# A nanobody against a Sphingobium S24 peptidase

The site on this Sphingobium S24 family peptidase mixes acidic side chains with hydrophobic ones, mostly on loops. A binder must cover the greasy patches while supplying partners for the carboxylates and backbone groups it takes away from water.

The target, possibly one domain of the protein: MSTPAERLRFARERAGFQSAKDAAASLGVPASTYIGHENGSRGIPRDRAPQYARKFKVTEEWLLYGKGEVDAEPEVPEGAERVVQVPLLGDVPAGPVREAVRHSRGFVLIPESEAPKDSYALRVSGESMNVHAPNGCTIIINPNDIDLFEGRRYVVRTGEGEATFKEYREGPARLVAVSTYDDYEDIRLGGEPIEVLGRVISVTTRL

The starting nanobody: DVQLVESGGGLVQPGGSLRLSCAASESIPRGASMAWYRQGPGEQRELVAVIYSTGGTEYADSVKGRFTISRDNAKNMVYLLMSNLRPEDTAVYYCNRLVGRPWGQGTQVTVSS

All structures and outcomes here were computed from models of the interface, and none was measured. Numbering is sequential along each chain and follows no antibody scheme. Every substitution was in the binder, and residues numbered above 113 belong to the target. Each variant was made from, and compared with, the best design so far, called the working design.

## CDR1 and CDR2 around F149 and E170

Y52N shortened a CDR2 tyrosine that lay against E170, G171 and A173 and hydrogen-bonded to the A173 backbone. Predicted binding was greatly reduced, and the complex could not be modelled with confidence. Asparagine probably offered too little nonpolar surface to cover this loop.

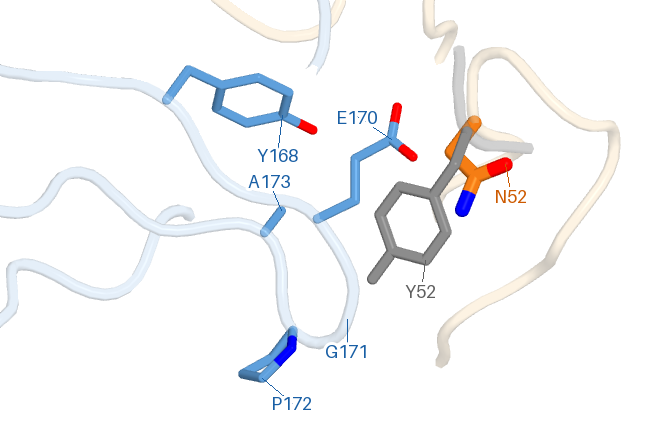
Y52N near target Y168 and E170 to A173, with the old side chain gray, the new one orange and target residues blue. Dashes in these pictures mark polar contacts in a single prediction; the discussion ignores those that don't recur across predictions.

S33L replaced a CDR1 serine that hydrogen-bonded to the L148 backbone, Y168 and E170, and also rested on Y168. The result was a large reduction in predicted binding, with no reliable pose. Leucine lacks a hydroxyl and may have crowded this polar junction.

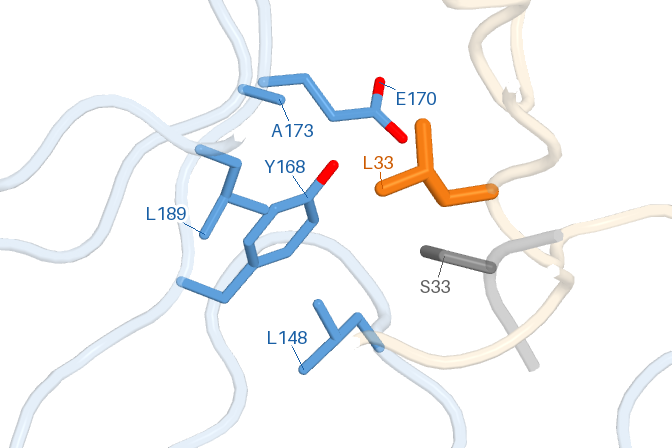
S33L beside target L148, Y168 and E170.

G31H added a ring where glycine only grazed the target's F10 and F149. Predicted binding was reduced, and the binder's placement became uncertain. The loop may need glycine's unusual backbone freedom.

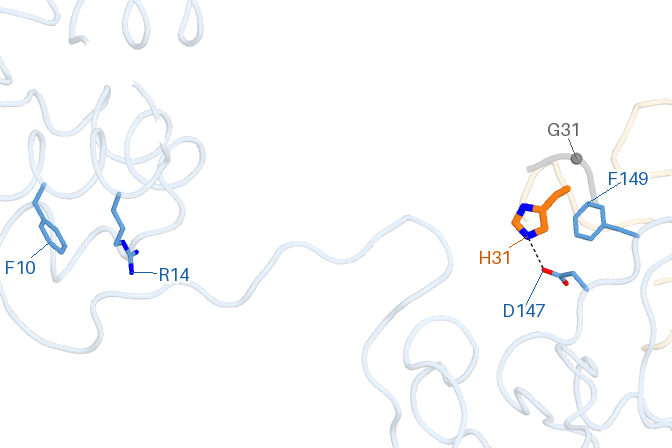
G31H with target F10, R14, D147 and F149.

A32M lengthened an alanine that sat against F149. This reduced predicted binding and left no trustworthy model, suggesting little room beyond a methyl group.

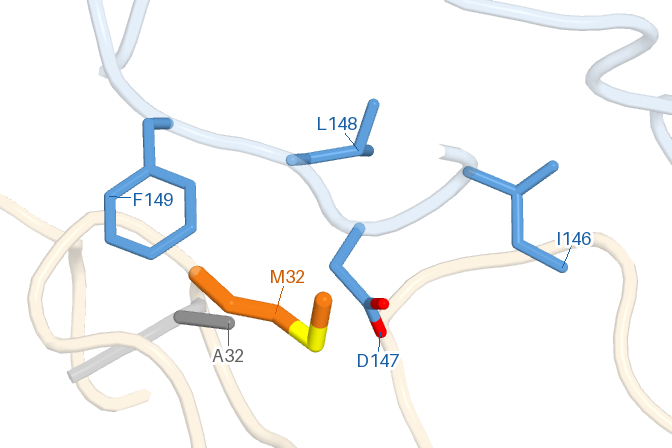
A32M, laid onto the earlier design's pose, beside target I146 to F149.

S33R and Y52H together replaced the serine bonded to L148, Y168 and E170 and the tyrosine covering E170, G171 and A173. Predicted binding was sharply reduced, without a dependable pose. Either could have been responsible, though other single substitutions at both positions had already been costly.

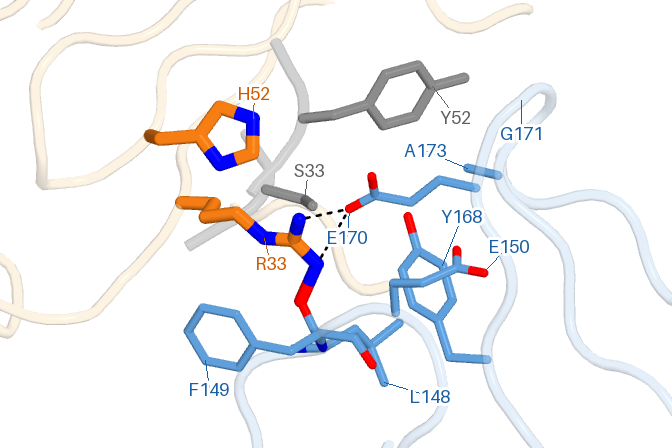
S33R and Y52H around target L148, Y168, E170 and A173.

S27R and S53R introduced two arginines. S27 had no steady contact, whereas S53 touched F149 and hydrogen-bonded to E170 and the E150 backbone. Predicted binding was much reduced, and no convincing complex emerged. Disruption of the S53 bonds seems the likelier cause, although neither substitution was tested alone.

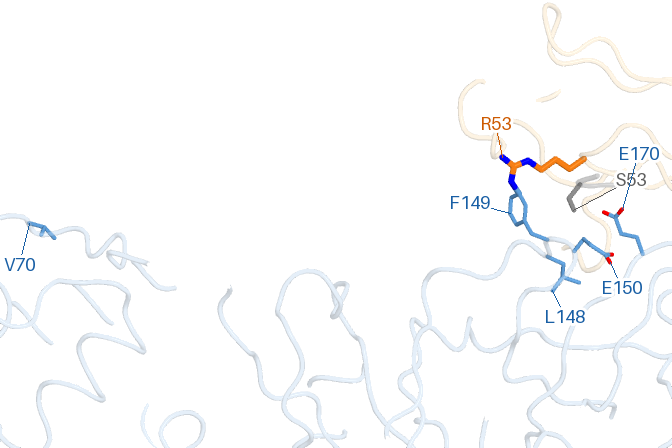
S53R near target F149, E150 and E170.

G31R put a long, positive side chain on the glycine that skimmed the target's F10 and F149. A large reduction in predicted binding followed, with the pose unresolved. As with histidine, the loop may not have accommodated a side chain.

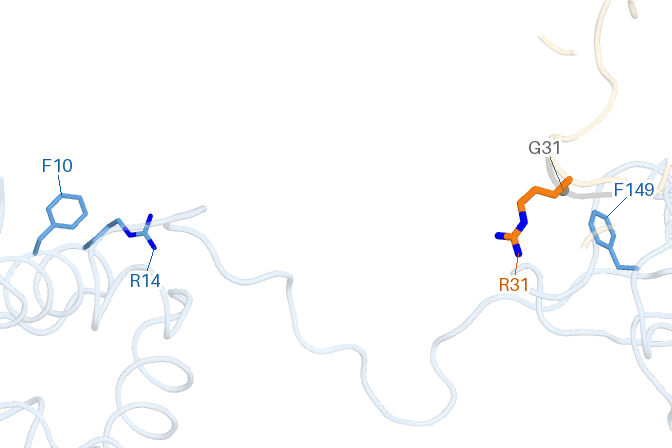
G31R with target F10, R14 and F149.

## CDR2 and CDR3 at the hydrophobic contacts

Y52M was paired with V99T, changing the tyrosine over E170, G171 and A173 and a CDR3 valine that touched L148 and V196. Predicted binding improved, and this became the working design. M52 still lay against E170 and A173, while T99 kept valine's contacts and added a backbone-to-backbone hydrogen bond with I194. Methionine plausibly preserved nonpolar cover that asparagine could not, and threonine kept valine's branched shape. The credit cannot be divided between them.

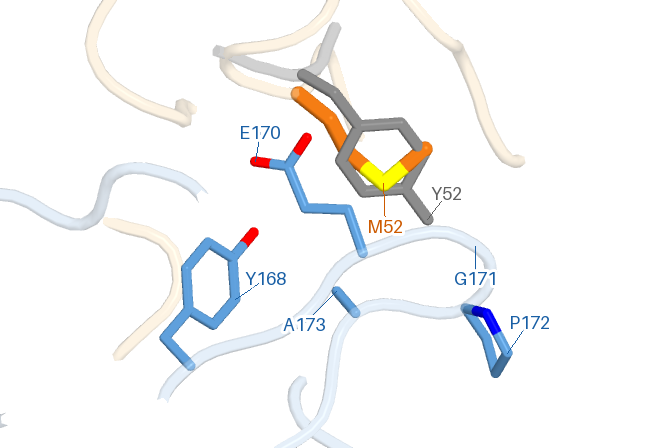
Y52M beside target Y168 and E170 to A173.

## CDR1 along D147 and L148

P29L exchanged a proline resting on D147 and F149 for leucine. Predicted binding was essentially unchanged, so proline stayed. L29 made no steady contact, but binder A32 now reached D147, perhaps offsetting the loss.

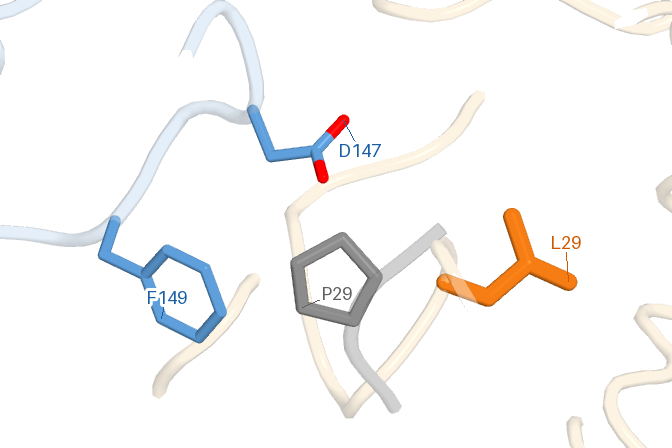
P29L near target D147 and F149.

P29S put a small polar residue in place of the same proline. This improved predicted binding and was carried forward. S29 kept both contacts and hydrogen-bonded to D147 through its side chain and backbone. Binder A32 also gained contact with D147, while L98 lost Y168. Proline has no backbone NH, and leucine has no hydroxyl, so serine's two donors probably suited the carboxylate better than either.

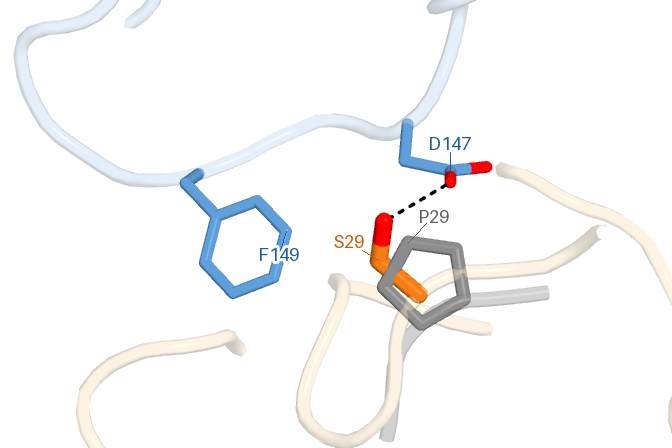
P29S with target D147 and F149.

S33P replaced the serine that touched L148 and Y168 and bonded to both and to E170. Predicted binding was heavily reduced. P33 merely rested on L148, as might be expected of a residue with neither hydroxyl nor NH. The damage apparently spread: binder S53 lost its bond to the E150 backbone, T54 its packing on E150, and Y37 its contact with G190.

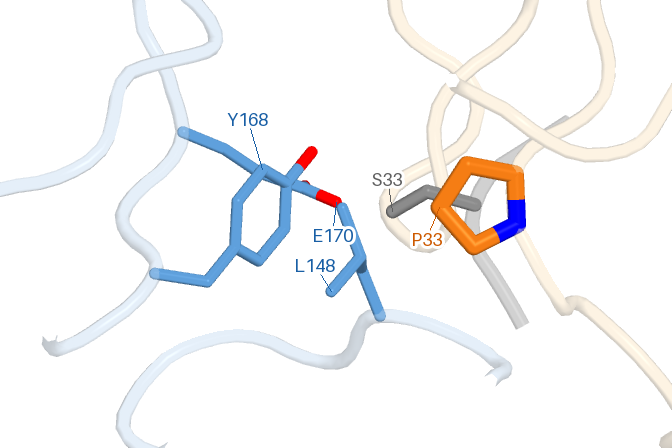
S33P beside target L148, Y168 and E170.

A32Y placed an aromatic ring where alanine touched D147 and F149. It greatly reduced predicted binding, and no pose could be trusted. Like methionine, tyrosine was probably too large.

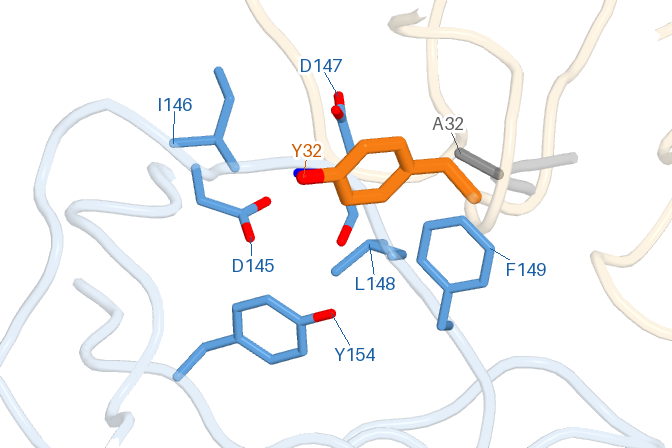
A32Y, laid onto the earlier design's pose, near target D145 to F149 and Y154.

G31D gave an acidic side chain to the glycine, which now only brushed F149. Predicted binding was strongly reduced, even though D31 settled against F149 and binder L98 regained Y168. These contacts do not explain the result. With acidic and basic replacements both faring poorly, backbone geometry seems a likelier cause than charge.

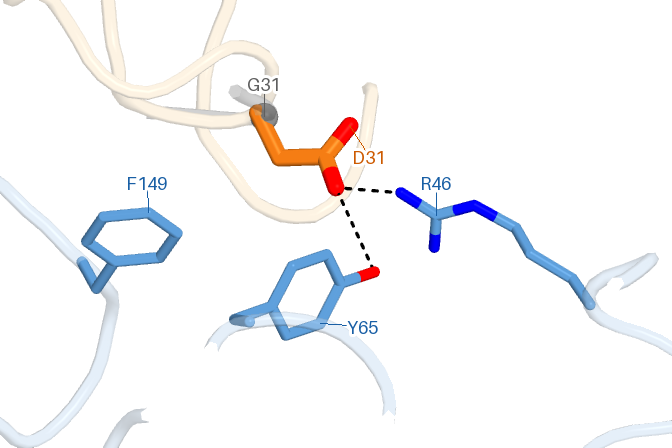
G31D with target R46, Y65 and F149.

M34R changed a methionine that had no steady contact with the target. With it, predicted binding improved, and R34 joined the working design. It formed a salt bridge with D147, already paired with binder R97, and this added charge complementarity probably drove the gain. Elsewhere, T99 shifted from V196 to I194 and binder R101 reached P193, while S33 stopped packing against L148 and E58 against P172.

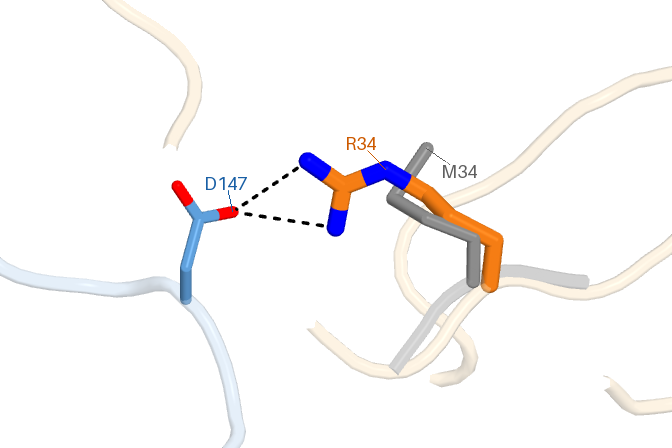
M34R and target D147.

## CDR2 near P172 and CDR3 near I194

G31L and E58Y altered two marginal contacts, the glycine by F149 and a CDR2 glutamate that grazed G171, P172 and R188. Predicted binding was reduced by a wide margin, leaving no credible pose. Given the other results at position 31, leucine could account for this, so the effect of E58Y remains unknown.

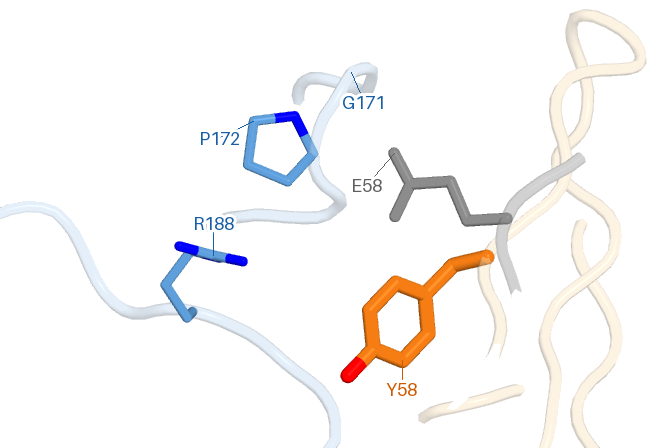
E58Y near target G171, P172 and R188.

T99R lengthened the threonine that lay against I194 and shared a backbone hydrogen bond with it. The reduction in predicted binding was large. R99 touched I146 and V196 instead, and both the R34 salt bridge and the R101 contact with P193 disappeared. Although E58 regained P172 and L98 regained Y168, a long, charged residue seemed ill suited to these hydrophobic neighbours.

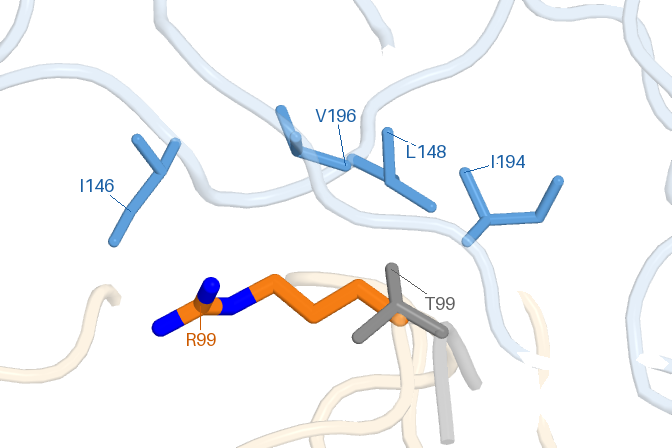
T99R among target I146, L148, I194 and V196.

T99N swapped the same threonine at I194 for an amide. Predicted binding was reduced. N99 touched only V196, the I194 bond was gone, and R101 left P193, though E58 gained contact with P172 and a bond to the A173 backbone. Threonine's compact, beta-branched shape may hold this backbone in position better than asparagine or arginine.

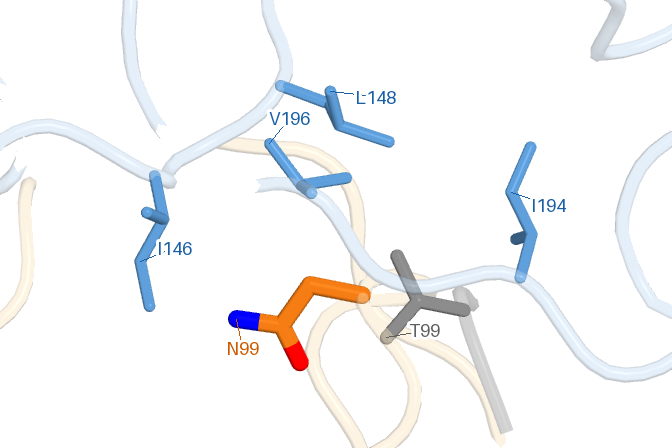
T99N with target I146, L148, I194 and V196.

## What the target asks of a binder

The best design carried P29S, M34R, Y52M and V99T. Its predicted binding was greatly improved over the start, with moderate confidence in the modelled interface.

Its sequence: DVQLVESGGGLVQPGGSLRLSCAASESISRGASRAWYRQGPGEQRELVAVIMSTGGTEYADSVKGRFTISRDNAKNMVYLLMSNLRPEDTAVYYCNRLTGRPWGQGTQVTVSS

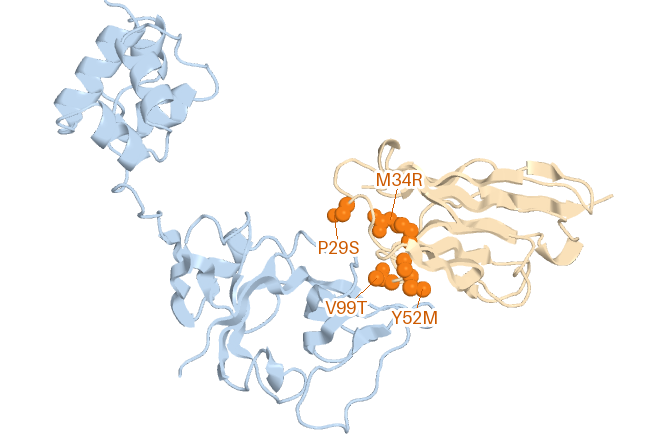
The whole final complex, with the target pale blue, the binder pale orange and side chains that differ from the start as orange spheres.

The predictions favor surrounding the target's D147 with donors and positive charge, here from binder S29, R34 and R97. They favor small hydroxyl residues around E170: S33, which also bonds to Y168 and the L148 backbone, together with S53 and T54, although T54 was never varied. Position 52 appears to need a sizeable, largely nonpolar side chain. At 99 they favor a compact, branched residue, with threonine pairing backbone to backbone with I194 while neighbouring L98 covers L189.

They argue against any side chain at G31, bulk at A32, loss of serine at 33, and asparagine at 52 or 99. Arginine was favored where it could reach D147, but variants placing it at 31, 33, 53 or 99 all had much reduced predicted binding, so the site's acidity is no reason to add positive charge everywhere.